Client: The target is the ribonuclease P protein component from Eubacteriales, possibly one domain of it, and the binder is a nanobody. Both chains are numbered sequentially as shown, not by an antibody scheme.
Target sequence: MKYTVSLKLNKDFKRLYYRGKFKASPVLVTYILKCRGKQCRMGITVSKKIGKAVVRNRVRRIIKAAYREVEPQFHLAGYDVVFVARSKAVEKKSTDISREMKKQLGALLAKK
Starting nanobody: EVQLVESGGGLVQAGGSLRLSCVASGITEDPVQLAWYRQPPGNERDWVATIVEDRTFYADSVKGRFTVSRDNAKNTLYLQMNSLEPEDTATYYCWDREHNIWGQGTLVTVSS

Here is the predicted structure of the unmutated complex.
């Protein structure tokens, strides 16, 4: 990821889920919140219901790969971004995830 | 149409425990984000707990005493309330953030 650091603190996830905007599909949920900083911070949530560790790690990897492709196409500086994997992500490739991620980010960042 | 129905409220002495349930109907997919709120008599609704997939978040006033969980097979959200205090007296509501649907509430009264 060229322009994004990891979102790490539980309080930052909490604030994002409480105050952030989101879009959802059966594959992926995207939350965003504009914050005070200058960097984009990104996190990924993959529930234990998705599967065993091997499956969850694969899903995390394809979301990361999708984000690397998508990140340069948007102006995300100063945003906190979290992707939540949903059950249908298990059967997808990173290109499927990136297509959905572009759609969701496009909708979330659309001007007022 | 999504509907939420809370149950499990009642009268309990301080130090006691209750488990609240919120049953969802009319859903086609597992909800993304569910929450418990409470409204003390004569006051505004206050946030209690949120669950997003496997991640849970709690208001400071209930941390360590309350546990939120969900059973997707039963379409039910739970709030386990331990070590209850008189200030926990309120009507408790569940909320589906994705659809912006509230239940009608269940009253919890904690006596000294």
């Amino acid at each position: 990821m060229k322009y994004t650091v990891s979102l790490k603190l539980n309080k930052d996830f909490k604030r994002l889920y409480y105050r952030g905007k989101f879009k959802a599909s059966p594959v992926l949920v995207t939350y965003i919140l504009k914050c005070r900083g200058k960097q984009c911070r990104m996190g990924i949530t993959v529930s234990k219901k998705i599967g065993k560790a091997v499956v969850r790690n694969r899903v995390r990897r394809i979301i990361k790969a999708a984000y690397r492709e998508v990140e340069p196409q948007f102006h995300l500086a100063g945003y906190d971004v979290v992707f939540v994997a949903r059950s249908k992500a298990v059967e997808k490739k990173s290109t499927d995830i990136s297509r959905e991620m572009k759609k969701q980010l496009g909708a979330l960042l659309a001007k007022k | 149409e999504v509907q939420l129905v809370e149950s499990g409220g009642g009268l309990v002495q301080a130090g006691g425990s209750l488990r609240l349930s919120c049953v969802a109907s009319g859903i086609t997919e597992d909800p993304v984000q569910l929450a418990w709120y409470r409204q003390p008599p004569g006051n505004e609704r206050d946030w209690v707990a949120t669950i997003v997939e496997d991640r849970t978040f709690y208001a400071d006033s209930v941390k360590g005493r309350f546990t939120v969980s969900r059973d997707n097979a039963k379409n039910t959200l739970y709030l386990q309330m331990n070590s209850l205090e008189p200030e926990d007296t309120a009507t408790y509501y569940c909320w589906d953030r994705e659809h912006n649907i509230w239940g009608q509430g269940t009253l919890v009264t904690v006596s000294s």
Nothing here is measured in a lab: the structures are predicted, and each effect is called from how a structure prediction model scores the interface.

Client: The first mutant puts lysine in place of Arg97, in CDR3. How does it compare with the start?

Consultant: It is a predicted gain, so lysine joins the working design. The binder's Arg97 side chain hydrogen-bonds to the backbone of the target's Tyr17 and Gly20 and packs against Phe22. Lys97 keeps all of that and adds the backbone of Tyr18. Both side chains are long and positively charged, so the extra hydrogen bond may be what helps.

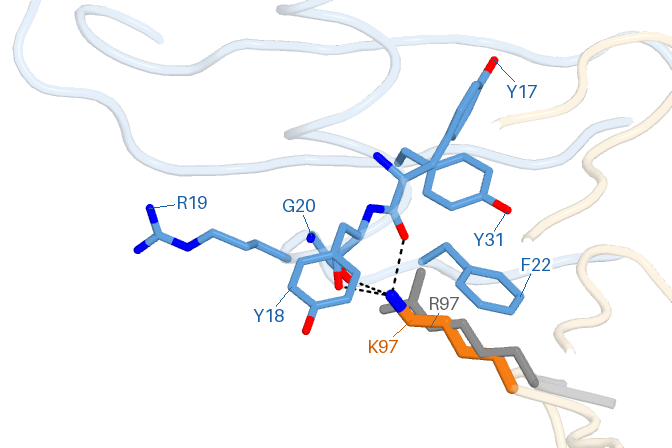
Lysine in place of Arg97, with the old side chain in gray, the new one in orange and target residues including Tyr17, Tyr18, Gly20 and Phe22 in blue. Here and below, any dashes link polar atoms that lie close in one sampled model; the text counts only contacts that most of the models share.

Client: Next, two substitutions in CDR2: leucine in place of Arg55 and arginine in place of Phe57.

Consultant: Together they rank lower, and the working design stays as it is. Arg55 lies against the target's Phe13, while Leu55 shifts to Thr45. Phe57 packs on Lys14 and Tyr17; Arg57 keeps Lys14, loses Tyr17 and hydrogen-bonds to Asn10. Placing a positive charge beside Lys14 could be costly, but the pair can't say which substitution does the harm.

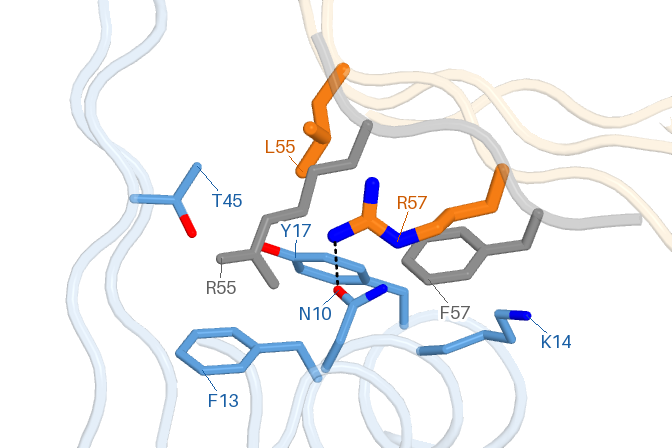
Leucine in place of Arg55 and arginine in place of Phe57, near the target's Asn10, Phe13, Lys14, Tyr17 and Thr45.

Client: In CDR3, glutamine in place of Glu98?

Consultant: No real change is predicted, and the substitution is not carried forward. Glu98 packs on the target's Phe22, and so does Gln98. The two side chains are similar in size, and the negative charge seems to matter little here.

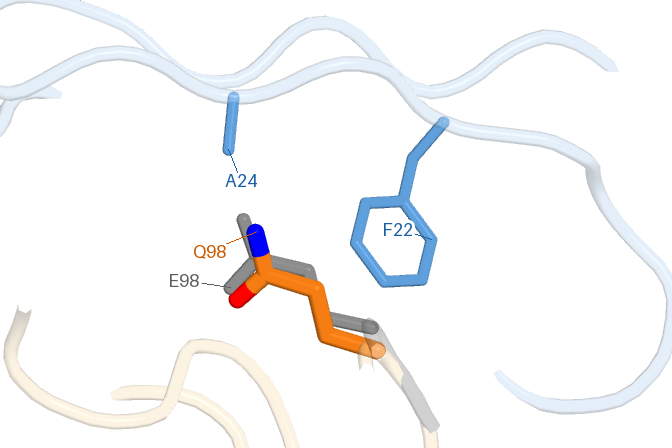
Glutamine in place of Glu98, near the target's Phe22 and Ala24.

Client: Then the same glutamine in place of Glu98, now combined with isoleucine in place of Arg55.

Consultant: This mutant is more likely to bind, by the model, and both substitutions enter the working design. Ile55 leaves Phe13 and packs on the target's Thr45 and Ser47. Nearby, the binder's Glu53 gains packing on Arg86 and Asp54 on Lys49, while Val32 and Gln33 lose some tyrosine packing. Because Gln98 alone changes nothing, the gain appears to come with Ile55, perhaps because an uncharged side chain suits this spot better.

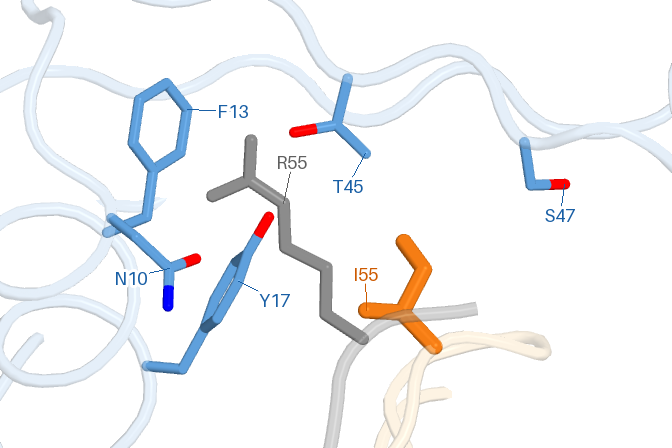
Isoleucine in place of Arg55, near the target's Asn10, Phe13, Tyr17, Thr45 and Ser47.

Client: What about methionine in place of Phe57, in CDR2?

Consultant: It comes out level with the working design, which keeps phenylalanine. Met57 still packs on the target's Lys14 and Tyr17, though Ile55 loses its packing on Ser47. A large nonpolar side chain seems to be enough here, aromatic or not.

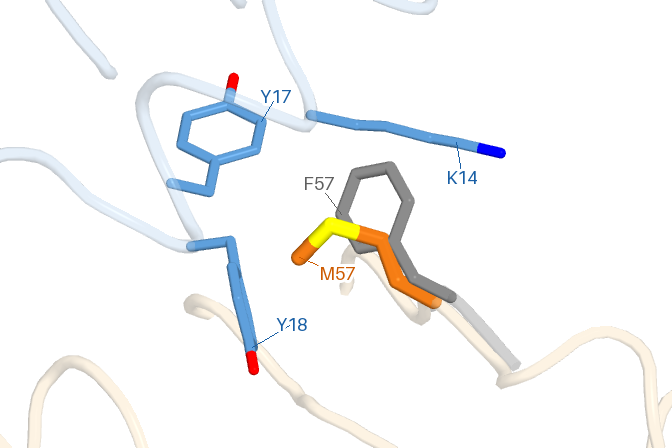
Methionine in place of Phe57, near the target's Lys14, Tyr17 and Tyr18.

Client: Two substitutions in CDR1: glutamate in place of Pro31 and glutamate in place of Gln33.

Consultant: The pair is computed to be unfavorable and is dropped. Pro31 has only a marginal contact with the target's Arg86, and Glu31 has no steady one. The Gln33 side chain hydrogen-bonds to the backbone of Tyr17 and to Tyr31; Glu33 keeps Tyr31, packs on Phe22 and loses Tyr17. The backbone hydrogen bond from the binder's Asp30 to Arg86 also goes. Trading a neutral side chain for a charged one at position 33 may hurt, but the two effects can't be separated.

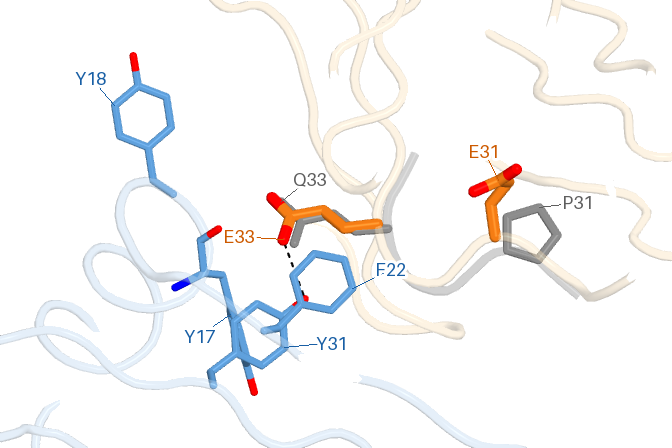
Glutamate in place of Pro31 and of Gln33, near the target's Tyr17, Tyr18, Phe22 and Tyr31.

Client: In CDR2, glutamine in place of Glu53?

Consultant: A large predicted loss, so glutamate stays. Glu53 forms salt bridges with the target's Lys49 and Arg86. Gln53 instead packs on Val84 and hydrogen-bonds to the backbone of Ala85. Asp54 picks up a salt bridge with Lys49, but loses its hydrogen bond to Ser47. The likely reason is charge: glutamine is close in size to glutamate but can't form salt bridges.

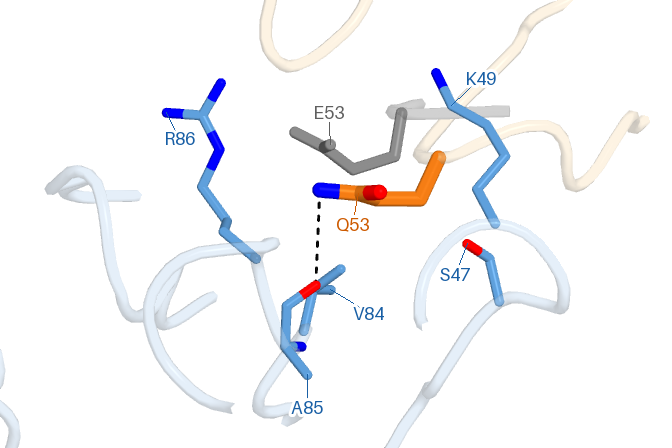
Glutamine in place of Glu53, near the target's Ser47, Lys49, Val84, Ala85 and Arg86.

Client: Three at once: asparagine in place of Asp30 and leucine in place of Pro31, both in CDR1, with tyrosine in place of His99 in CDR3.

Consultant: The triple mutant ranks higher, and all three substitutions are carried forward. The contacts don't explain why. Asn30 keeps the backbone hydrogen bond to the target's Arg86, Leu31 touches that arginine as lightly as proline does, and position 99 has no steady target contact before or after. Elsewhere, Glu29 gains packing on Pro26 and Lys97 loses its hydrogen bond to the Tyr17 backbone. No single substitution can take the credit.

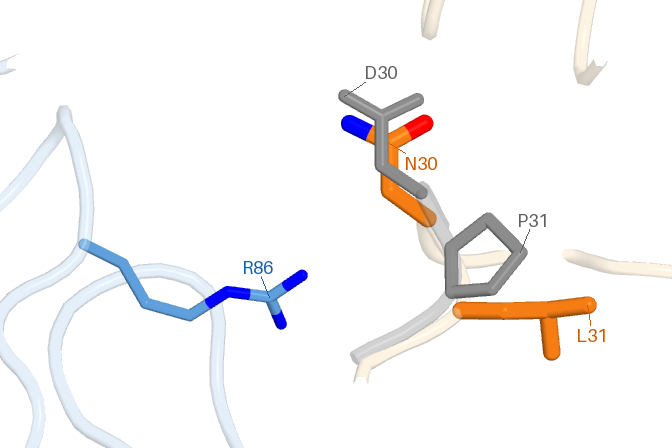
Asparagine in place of Asp30 and leucine in place of Pro31, near the target's Arg86.

Client: Another three, all in CDR2: glutamine in place of Glu53, leucine in place of Ile55 and valine in place of Phe57.

Consultant: This one ranks far lower, and none of it is kept. Gln53 loses both salt bridges, to the target's Lys49 and Arg86, and keeps only Val84. Leu55 packs on Tyr17 rather than Thr45. Val57 holds on to Lys14 but no longer reaches Tyr17, as a smaller side chain might not. The lost charge at position 53 is a likely contributor, given the earlier result there, but the shares are unknown.

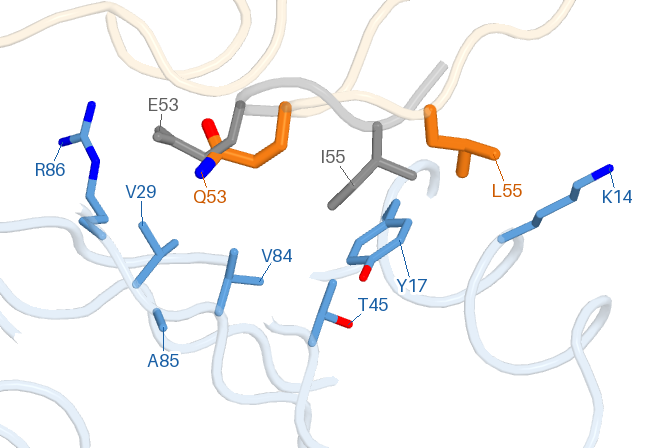
Glutamine in place of Glu53 and leucine in place of Ile55, near target residues including Tyr17, Thr45, Val84 and Arg86.

Client: Aspartate in place of Glu29, in CDR1, together with proline in place of Val52, in CDR2?

Consultant: Much less likely to bind, by the model, so the working design is unchanged. Before the change, Glu29 packs on the target's Pro26, and Val52 on Tyr17 and Tyr31. Afterward the model can't place either new residue reliably, so there are no trustworthy contacts to explain the loss or to divide it between the two.

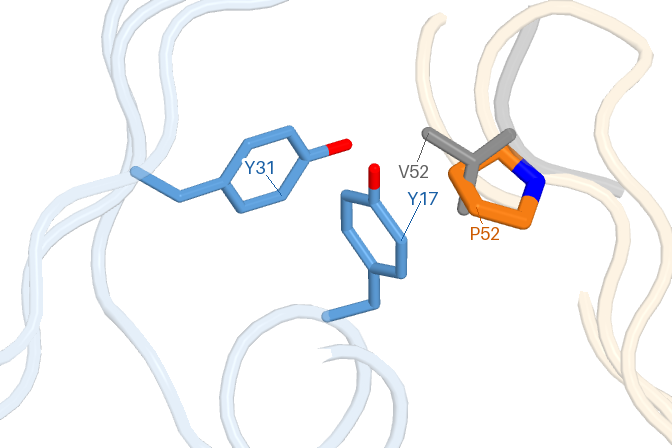
Proline in place of Val52, near the target's Tyr17 and Tyr31.

Client: Back to CDR3, with threonine in place of Lys97.

Consultant: The predicted loss is large, and lysine stays. Its side chain hydrogen-bonds to the backbone of the target's Tyr18 and Gly20 and packs on Phe22. Thr97 has no dependable placement. Threonine is much shorter and uncharged, so it probably can't replace lysine's reach.

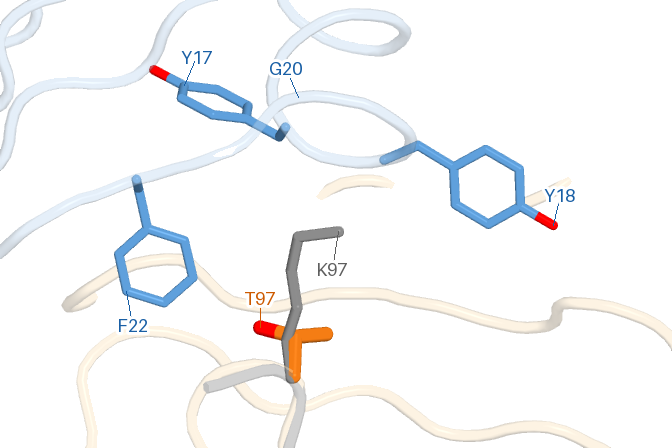
Threonine in place of Lys97, near the target's Tyr17, Tyr18, Gly20 and Phe22.

Client: And threonine in place of Val52, in CDR2?

Consultant: It is computed to be favorable and becomes part of the working design. Val52 packs on the target's Tyr17 and Tyr31; Thr52 keeps only Tyr17. Around it, Gln33 gains packing on Phe22, Trp47 on Tyr18, and Asp54 a hydrogen bond to Tyr17. Against that, Glu29, Glu53 and Asp54 lose packing on Pro26, Val84 and Lys49 respectively. Threonine is about valine's size but more polar, which may suit this tyrosine-lined spot.

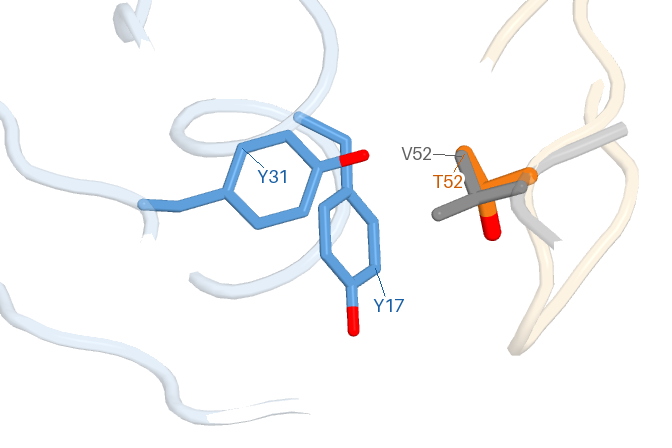
Threonine in place of Val52, near the target's Tyr17 and Tyr31.

Client: Next door, phenylalanine in place of Asp54?

Consultant: A large loss, by prediction, and aspartate stays. Asp54 hydrogen-bonds to the target's Tyr17 and packs on Tyr17 and Thr45. Phe54 packs on Ser47 and Val84 instead, and Thr52 loses its own packing on Tyr17. A bulky side chain that can't hydrogen-bond is probably a poor stand-in for a small, charged one.

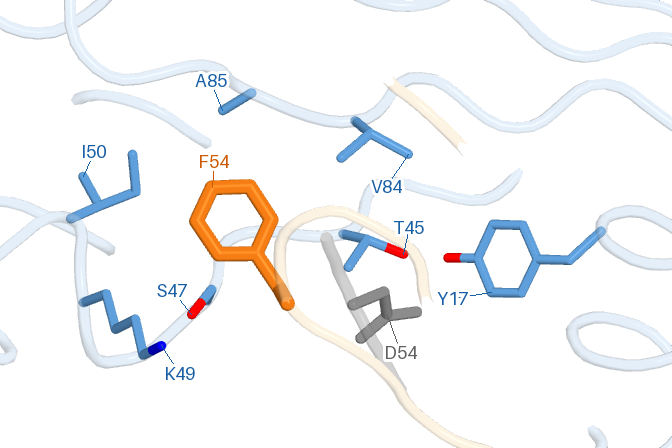
Phenylalanine in place of Asp54, near target residues including Tyr17, Thr45, Ser47 and Val84.

Client: Three together: aspartate in place of Glu29 in CDR1, with tyrosine in place of Thr52 and valine in place of Asp54 in CDR2.

Consultant: The mutant ranks far below the working design and is set aside. Glu29 has only a slight contact with the target's Pro26, Thr52 packs on Tyr17, and Asp54 hydrogen-bonds to Tyr17. None of the three replacements is placed reliably. Losing the polar group at position 54 may matter, but the combination leaves the cause open.

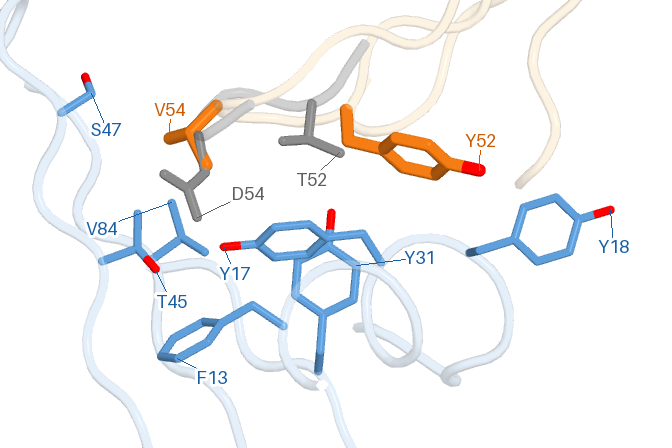
Tyrosine in place of Thr52 and valine in place of Asp54, near target residues including Tyr17, Tyr31, Thr45 and Ser47.

Client: Alanine in place of Lys97, in CDR3?

Consultant: Again far less likely to bind, by the model, and lysine is retained. Ala97 still packs on the target's Phe22, but the hydrogen bonds to the backbone of Tyr18 and Gly20 are gone. That suggests packing alone is not enough here, and that lysine's long polar side chain does the important work.

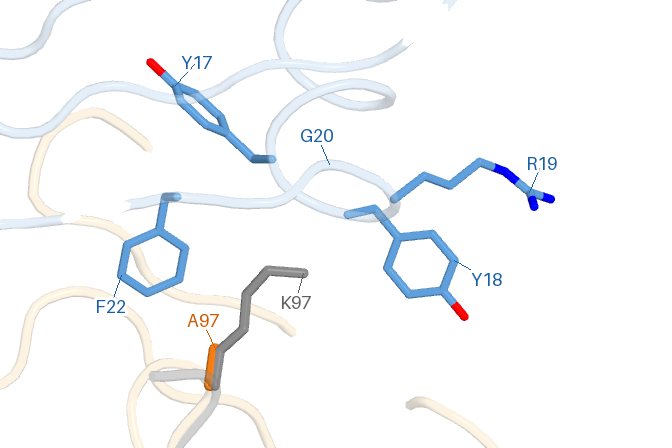
Alanine in place of Lys97, near the target's Tyr17, Tyr18, Arg19, Gly20 and Phe22.

Client: In CDR1, aspartate in place of Asn30, restoring the original residue?

Consultant: The two are predicted to be about equal, and asparagine remains. Either residue makes the same hydrogen bond from its own backbone to the target's Arg86, which may be why the side chain matters so little.

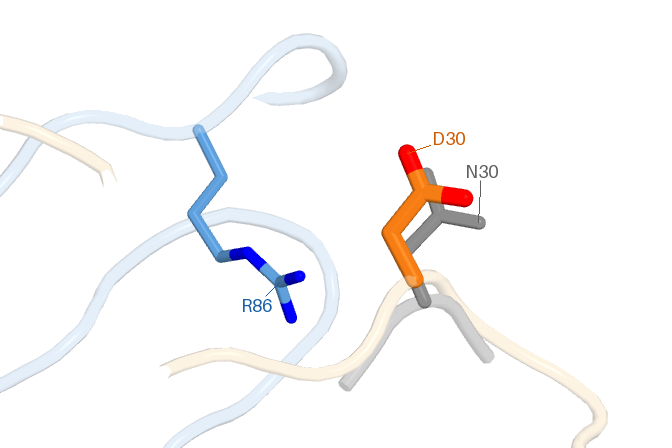
Aspartate in place of Asn30, near the target's Arg86.

Client: And leucine in place of Val32, also in CDR1?

Consultant: It is computed to be strongly unfavorable, so valine stays. Val32 packs on the target's Phe22 and Val29, while Leu32 can't be placed with any certainty. Leucine is slightly larger and just as nonpolar, so size is the likelier problem, though no reliable contacts confirm it.

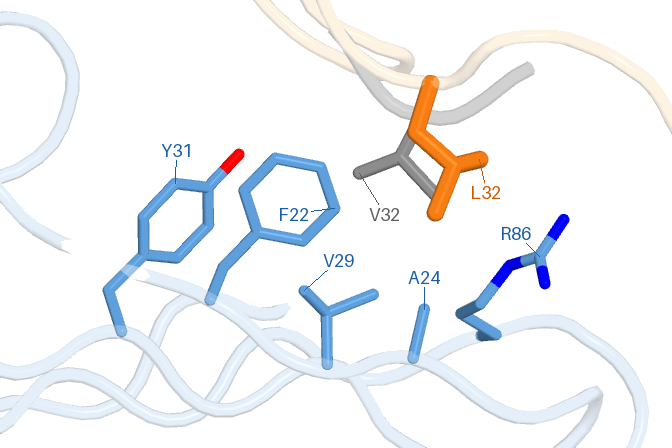
Leucine in place of Val32, near target residues including Phe22, Val29, Tyr31 and Arg86.

Client: Which design stands at the end?

Consultant: The one completed by threonine at position 52. It also carries Asn30, Leu31, Ile55, Lys97, Gln98 and Tyr99, and ranks far above the start, by the model.
Final nanobody: EVQLVESGGGLVQAGGSLRLSCVASGITENLVQLAWYRQPPGNERDWVATITEDITFYADSVKGRFTVSRDNAKNTLYLQMNSLEPEDTATYYCWDKQYNIWGQGTLVTVSS

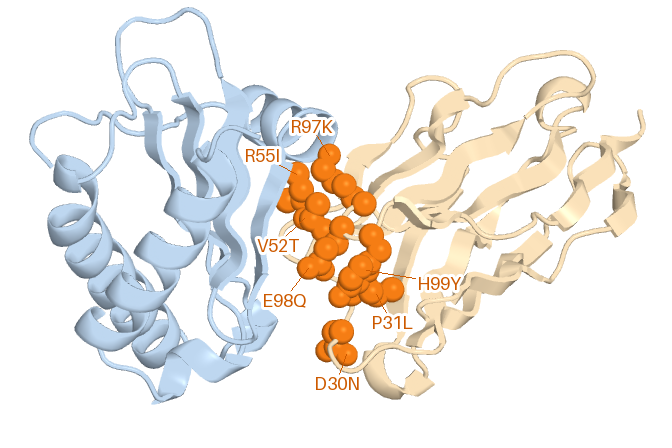
The whole final complex, with the target in pale blue, the binder in pale orange and the side chains that differ from the start as orange spheres.

Client: So what does this target want from a binder?

Consultant: The predictions favor a long, positively charged side chain at position 97, lysine over arginine, reaching the target backbone around Tyr18 and Gly20; short replacements fare badly. They favor glutamate at 53, facing the basic Arg86 and Lys49, and aspartate at 54, beside Tyr17. Neutral glutamine at 53 and bulky phenylalanine at 54 are best avoided.

Around the target's tyrosines, compact threonine does better than valine at 52. Position 57 accepts phenylalanine or methionine; arginine and valine appear there only in losing combinations. Isoleucine looks better than arginine at 55, with leucine unresolved. Valine is preferred at 32, where even leucine is heavily penalized. Gln33 is worth keeping for its hydrogen bonds to Tyr17 and Tyr31, though glutamate is tried there only alongside another change.

Positions 30 and 98 are tolerant: acid or amide ranks about the same. The roles of Leu31 and Tyr99 remain open, as does the effect of aspartate at 29, which is never tried alone.